Designing a minibinder against a DUF4129 domain-containing protein

The target is a DUF4129 domain-containing protein from Gammaproteobacteria bacterium.

Target sequence: MEHASPFRQPTLLLELITARLGEQGRLPPARALTVRELTRAARLPGESDRERLSELAAACERVRFSGREPAPQALTAALARGRELLAALEAPVGHAHGAR

Starting minibinder: MEEEEEEEERFLEFMRRRFLRILRRRGPASPEAVINAIRRLMIEYLPGMNPDYAREFIRTAIGFGDDSDIIEILLREVREYLEFRREERRERQ

Modelled complex:
């Protein structure tokens, strides 16, 4: 992932997150989802996770629809938000439980 | 209804007719030929759309088999593109 081009990085991260959401039963039944449908329909573990998903999704849309290279700071921020979301999805119930 | 919304609905119907024409006339054409025809159409009328992303999206959509379902999926993506462009215009202010 870290070696992928700026055009591919946010898409690859979103694909990984989508797979994890699907594995956890957090997506509607199988059907091709647009980026915005995914953002609206996913069942997410915490309140801020929808904003994280939305920020990553926005970067994906710019890559997919604008024909422009993303600004480096915007790309870095979107990827950081996506990684935070992925970490939240990887936290088993025991880990989330053990903190409080 | 706003004039912009009316124009977008006309555009969506234009795209629907073109997608349907490709799908109804595909006959024994290979899946790749159909994908490429739809991709060319999308690139022509949706400036800035990434061609590799379009190819992958169309491949997924065609996997559903029913022309009506395929067109619905393709038109949802066109609508998402239009929403993106509207938001992009607002951000320029």
């Amino acid at each position: 992932m870290e070696h992928a081009s700026p055009f591919r990085q946010p898409t690859l991260l979103l694909e990984l997150i989508t797979a994890r959401l699907g594995e956890q039963g957090r997506l509607p039944p199988a059907r091709a989802l647009t980026v915005r449908e995914l953002t609206r329909a996913a069942r997410l573990p915490g309140e801020s996770d929808r904003e994280r998903l939305s920020e990553l999704a926005a970067a994906c849309e710019r890559v997919r629809f604008s024909g422009r290279e993303p600004a480096p700071q915007a790309l870095t921020a979107a990827l950081a938000r996506g990684r935070e979301l992925l970490a939240a999805l990887e936290a088993p119930v025991g880990h989330a439980h053990g903190a409080r | 209804m706003e004039e912009e919304e009316e124009e977008e609905e006309r555009f969506l119907e234009f795209m629907r007719r073109r997608f349907l024409r490709i799908l109804r006339r595909r006959g024994p054409a290979s899946p790749e030929a159909v994908i490429n025809a739809i991709r060319r159409l999308m690139i022509e009328y949706l400036p800035g759309m990434n061609p590799d992303y379009a190819r992958e999206f169309i491949r997924t959509a065609i996997g559903f088999g029913d022309d009506s379902d395929i067109i619905e999926i393709l038109l949802r993506e066109v609508r998402e593109y239009l929403e993106f462009r509207r938001e992009e215009r607002r951000e320029r202010q």

All structures and binding effects here are computed predictions, not experimental measurements.

The first design makes two substitutions in binder helix 4, glutamate 77 to lysine and glutamate 80 to glycine. Glu77 rests on the target's Phe65, while Glu80 contacts Thr34 and Phe65 and forms salt bridges with Arg36 and Arg40. It ranks lower than the start, which is retained. Lys77 sits near the like-charged target Arg64 and Gly80 loses both salt bridges, so either could be responsible.

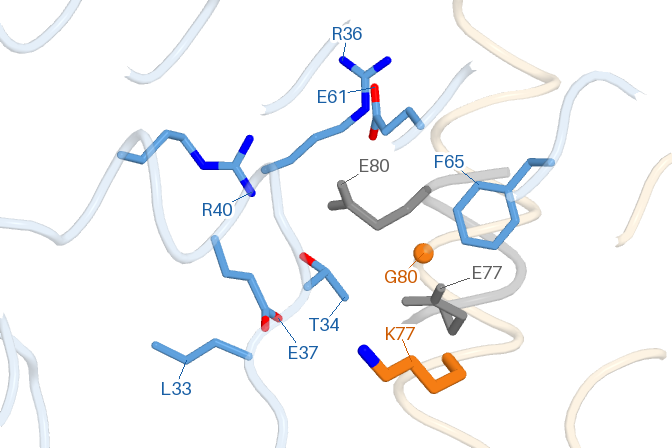
Glutamate 77 to lysine and glutamate 80 to glycine near target Thr34, Arg36 and Phe65, with old side chains gray, new ones orange and target residues blue. Only one of the repeated predictions is pictured each time, with dashes for its possible hydrogen bonds; the text follows the consensus of the predictions, so the two can differ.

In helix 2, arginine 39 to alanine is paired with methionine 42 to phenylalanine. Neither original residue steadily touches the target. Predicted binding is greatly reduced, and no reliable pose emerges. Interface contacts don't explain this; the binder's own fold may be disturbed.

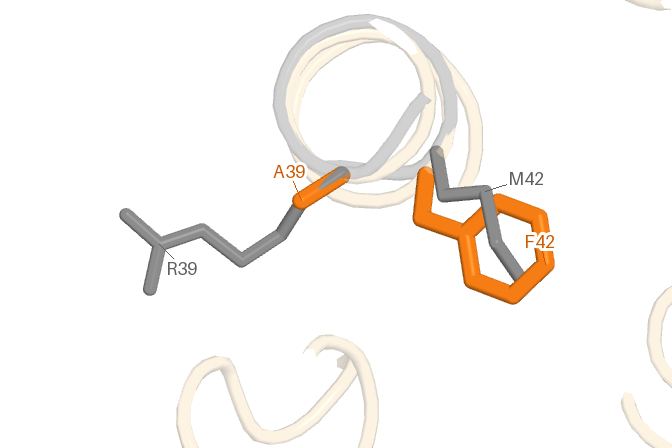
Arginine 39 to alanine and methionine 42 to phenylalanine, overlaid on the earlier pose, with no target residue close enough to draw.

Next come tyrosine 53 to phenylalanine in helix 3 and glutamate 77 to histidine in helix 4. The original residues lie against target Arg64 and Phe65, respectively. The modelled interaction gets stronger, making this the best design so far, and both substitutions carry forward. Phe53 keeps the Arg64 contact without a hydroxyl, while His77 settles against Thr34. That new packing may help, but the two effects cannot be separated.

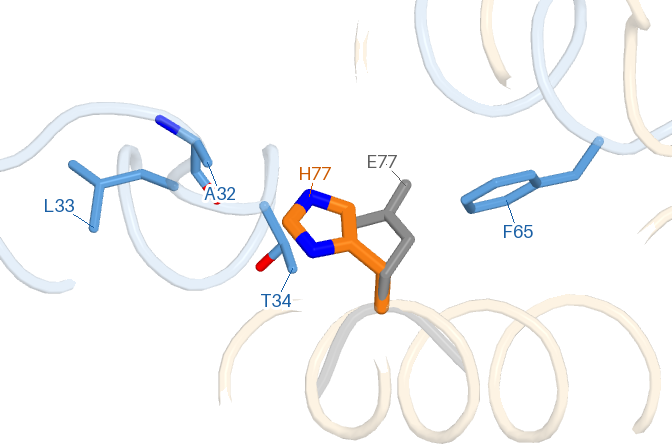
Glutamate 77 to histidine beside target Thr34 and Phe65.

Proline 47 to tyrosine, in a binder loop, is combined with arginine 76 to tyrosine in helix 4. Pro47 only grazes target Phe65, whereas Arg76 hydrogen-bonds to the Ala32 backbone and pairs with Glu37. This design ranks far lower, and its placement on the target is uncertain. Tyrosine cannot replace the salt bridge, and losing proline could also loosen the loop.

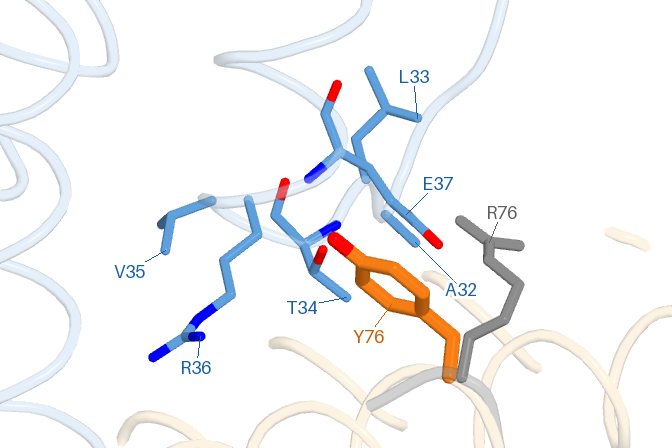
Arginine 76 to tyrosine, overlaid on the earlier pose near target Ala32 and Glu37.

Further along helix 4, the substitutions are tyrosine 81 to tryptophan and phenylalanine 84 to glutamine. Tyr81 leans on target Phe65, and Phe84 covers Glu61, Arg62, Phe65 and Ser66. The result is expected to be a much weaker binder, with no dependable pose. Glutamine may cover that patch poorly, or tryptophan may crowd it.

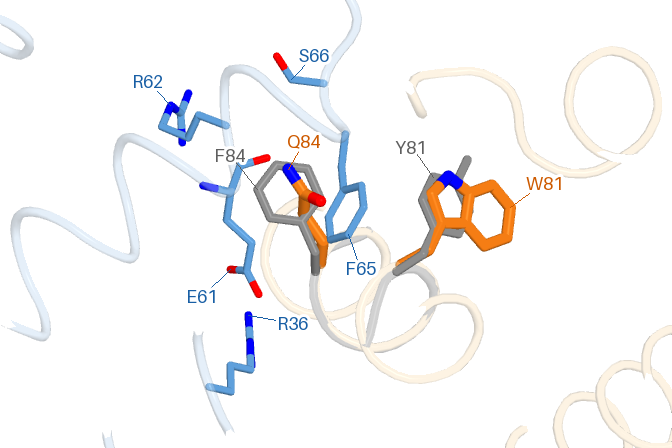
Tyrosine 81 to tryptophan and phenylalanine 84 to glutamine, overlaid on the earlier pose around target Arg62 and Phe65.

Tyrosine 81 to phenylalanine, on its own, removes just the hydroxyl from a ring touching target Phe65. Predicted binding is sharply reduced. The ring contact survives, but binder Gly48 loses its backbone hydrogen bond to target Gly67, and binder Glu80 its salt bridge to Arg36. The hydroxyl may support the interface indirectly.

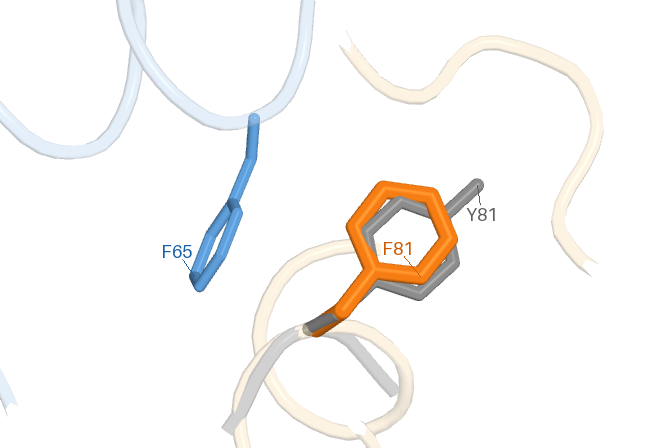
Tyrosine 81 to phenylalanine beside target Phe65.

Another helix 4 design has histidine 77 to threonine and glutamate 80 to glutamine. Both current residues touch target Thr34, with Glu80 hydrogen-bonding to it and pairing with Arg36. Compared with the best design so far, it ranks much lower. Thr77 moves to Phe65, and Gln80 hydrogen-bonds to Glu61 instead of Thr34. Losing the negative charge beside Arg36 is a plausible cause, though threonine may contribute.

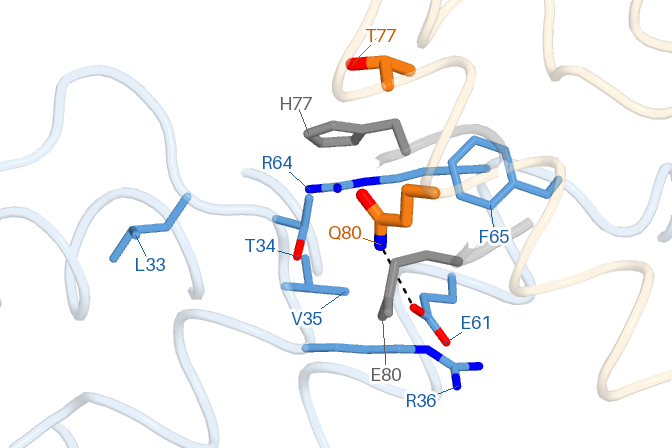
Histidine 77 to threonine and glutamate 80 to glutamine near target Thr34, Arg36 and Glu61.

Asparagine 50 to phenylalanine, in the loop, accompanies phenylalanine 84 to valine in helix 4. Asn50 lies against target Arg64 and shares a backbone hydrogen bond with it; Phe84 covers the patch around Phe65. The modelled interaction gets far weaker. The binder shifts, Phe50 scarcely reaches Arg64, and the smaller Val84 touches only Glu61 and Phe65. Both sites appear to fit less well.

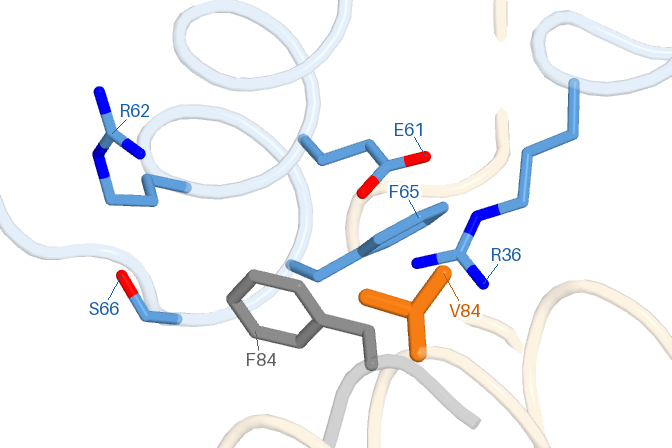
Phenylalanine 84 to valine near target Glu61, Arg62, Phe65 and Ser66.

Phenylalanine 53 to glutamine replaces the helix 3 ring resting on target Arg64. This design is predicted to bind much more weakly. Gln53 turns to Val63 and hydrogen-bonds to Thr11, while helix 4 loses hydrogen bonds to Ala32 and Thr34. A flat ring against the arginine, which tyrosine also supplies, probably helps seat the binder.

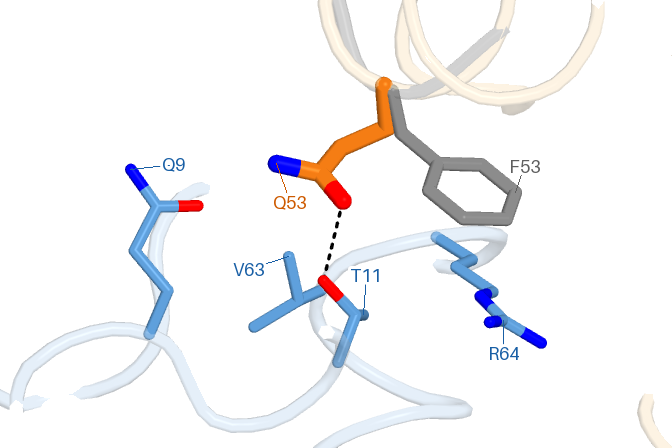
Phenylalanine 53 to glutamine near target Thr11, Val63 and Arg64, with the old binder overlaid on the new pose.

Glutamate 80 to arginine reverses the charge of the helix 4 residue that engages target Thr34 and Arg36. The design ranks far lower and cannot be placed with confidence. A long, positive side chain probably crowds this site and repels Arg36.

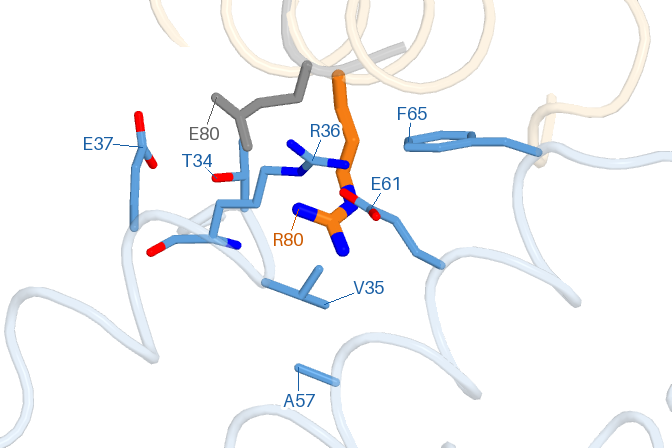
Glutamate 80 to arginine, overlaid on the earlier pose near target Thr34, Arg36 and Glu61.

Glutamate 80 to aspartate shortens the same side chain, which also lies near the like-charged target Glu61. Predicted binding is improved, and Asp80 joins Phe53 and His77 in the best design so far. It keeps the Thr34 hydrogen bond and trades the Arg36 salt bridge for a hydrogen bond to that residue's backbone. The shorter reach seems to position the carboxylate well for these two donors, although Glu61 remains close.

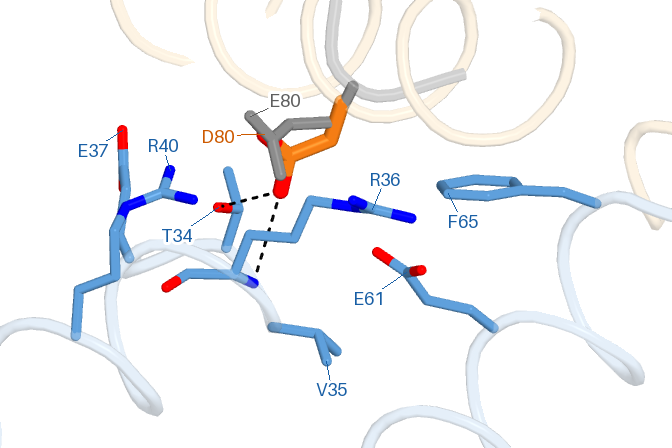
Glutamate 80 to aspartate beside target Thr34, Arg36 and Glu61.

Glutamate 88 to aspartate shortens another helix 4 acid, this one paired with target Arg68. Predicted binding is essentially unchanged, and Glu88 stays. Aspartate makes the same salt bridge, suggesting that either length will do.

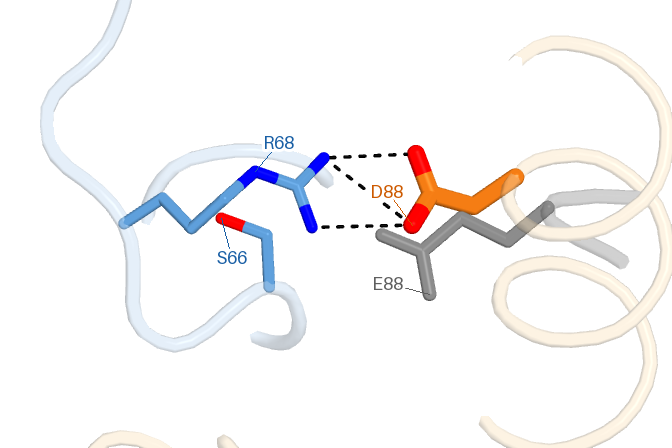
Glutamate 88 to aspartate near target Ser66 and Arg68.

Tyrosine 81 to phenylalanine is now tried with Asp80 present, again altering the ring against target Phe65. A much weaker binder is expected. Phe81 keeps its contact, but the backbone bond from binder Gly48 to target Gly67 disappears and binder Asn50 changes how it bonds to Arg64. This suggests that the hydroxyl helps position the loop.

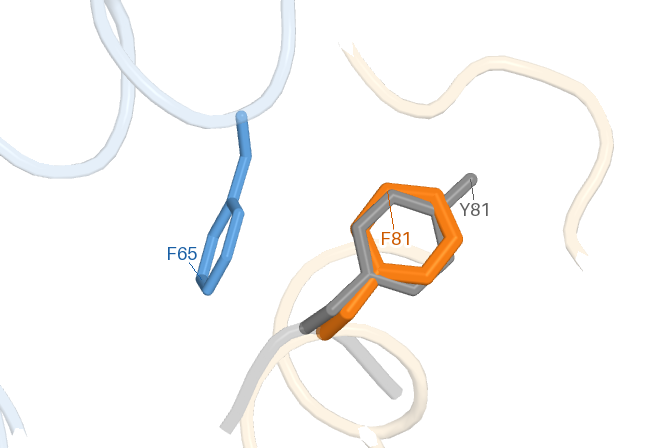
Tyrosine 81 to phenylalanine next to target Phe65.

The following design combines tyrosine 81 to phenylalanine with serine 30 to glutamate. Tyr81 touches target Phe65, while Ser30, in a loop, has no lasting target contact. It ranks lower than the best design so far. The loop at residues 48 to 50 rearranges again, with Met49 leaving Phe65. The drop is milder than with Phe81 alone, but Glu30 makes no steady contact that would explain why.

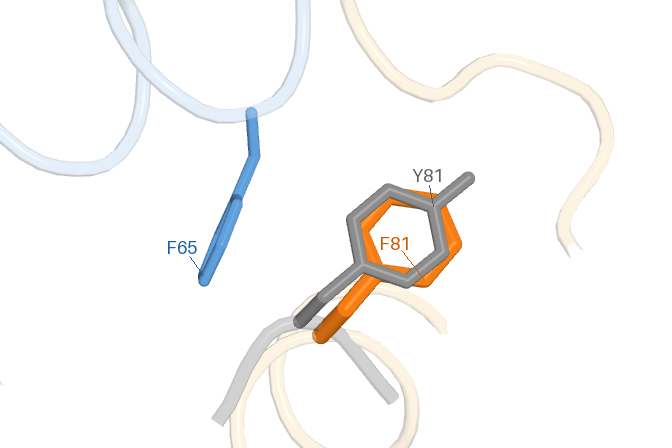
Tyrosine 81 to phenylalanine, with target Phe65 drawn.

Tyrosine 81 to phenylalanine is then joined by phenylalanine 64 to tyrosine in helix 3. The original rings meet target Phe65 and the Arg31–Ala32 pair, respectively. The modelled interaction gets much weaker. Both new rings keep those partners, yet the Gly48 backbone bond is lost again. Phe81 alone has a similar effect, so little can be concluded about Tyr64.

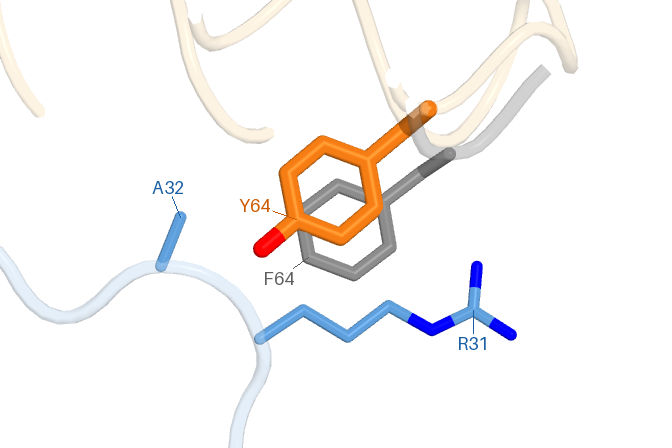
Phenylalanine 64 to tyrosine beside target Arg31 and Ala32.

Phenylalanine 64 to tyrosine is also paired with aspartate 69 to isoleucine in helix 4. Phe64 lies on target Arg31 and Ala32, and Asp69 forms a salt bridge with Arg31. This design ranks far lower. The binder moves, and neither new residue holds a target contact. Since Tyr64 kept its contacts in the previous design, the lost salt bridge is a likely factor, though it is not tested alone.

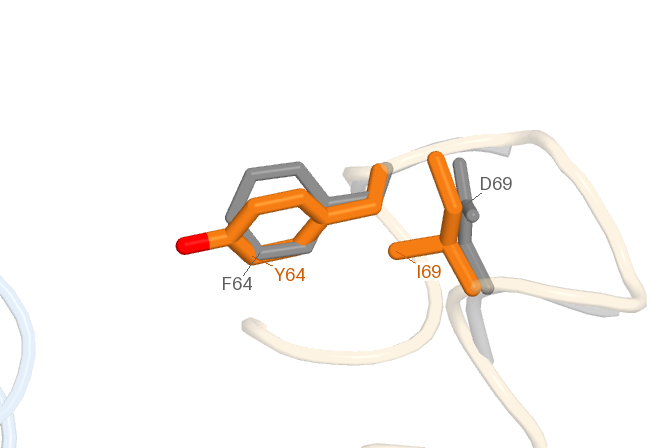
Phenylalanine 64 to tyrosine and aspartate 69 to isoleucine, with the old binder overlaid on the new pose and no target residue close enough to draw.

Methionine 49 to isoleucine changes a loop residue that nestles against target Phe65. The ranking is about the same, so Met49 remains. Ile49 only brushes Arg64 and Phe65, while binder Asp80 gains a Phe65 contact, perhaps compensating.

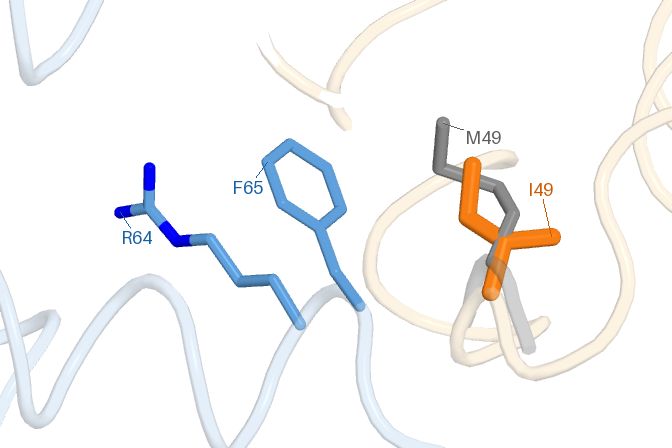
Methionine 49 to isoleucine near target Arg64 and Phe65.

In helix 4, isoleucine 73 to leucine comes with arginine 76 to methionine. Ile73 touches target Ala32, and Arg76 bonds to the backbone of Arg31 and Ala32 while pairing with Glu37. Predicted binding is greatly reduced, leaving no trustworthy pose. Methionine cannot make arginine's polar contacts, which seems the likelier cause, although leucine may also fit poorly.

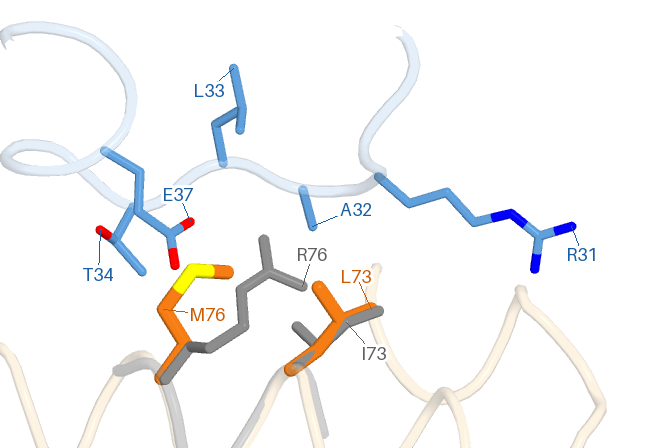
Isoleucine 73 to leucine and arginine 76 to methionine, overlaid on the earlier pose near target Arg31, Ala32 and Glu37.

Asparagine 50 to glycine removes the side chain from the loop residue that lies against target Arg64 and bonds to its backbone. The design is predicted to bind far more weakly. The backbone bond persists, but the packing is gone, and glycine may make the loop too flexible.

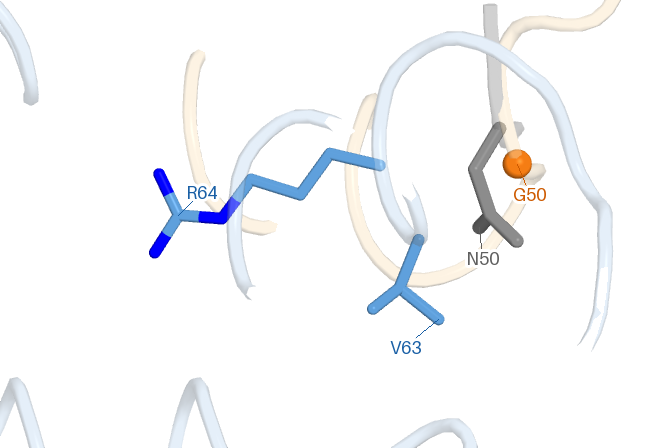
Asparagine 50 to glycine beside target Val63 and Arg64.

The best design overall carries tyrosine 53 to phenylalanine, glutamate 77 to histidine and glutamate 80 to aspartate. It ranks far higher than the start, with a confidently predicted interface.

Final sequence: MEEEEEEEERFLEFMRRRFLRILRRRGPASPEAVINAIRRLMIEYLPGMNPDFAREFIRTAIGFGDDSDIIEILLRHVRDYLEFRREERRERQ

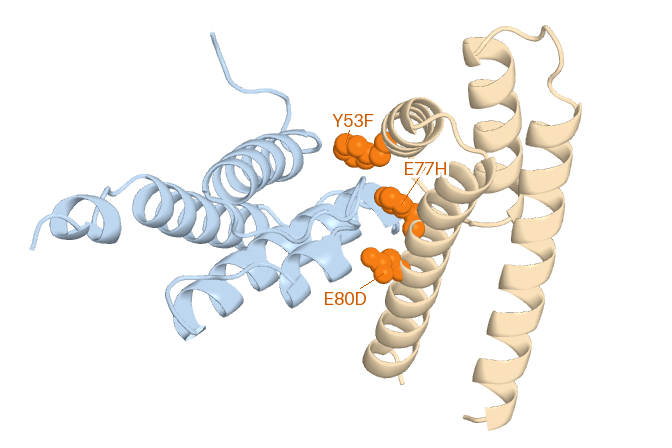
The final complex, with the target pale blue, the binder pale orange and side chains that differ from the start as orange spheres.

The predictions favor a binder that grips two stretches of this target. Along target residues 31 to 37, they favor a short acid at binder position 80 for Thr34 and the Arg36 backbone. With support only from paired substitutions, they also favor histidine at 77, arginine at 76 for Glu37 and nearby backbone oxygens, and aspartate at 69 for Arg31. Along target residues 61 to 68, they favor an aromatic ring at binder 53 and asparagine at 50 against Arg64, with tyrosine at 81 and probably phenylalanine at 84 around Phe65. Position 49 tolerates methionine or isoleucine, and 88 either acid. The changes to avoid, on these predictions, are a positive charge at 80 and probably a neutral residue there, glutamine at 53, glycine at 50 and loss of the Tyr81 hydroxyl. Altering positions 39 and 42 together is also disfavored, even though neither steadily touches the target.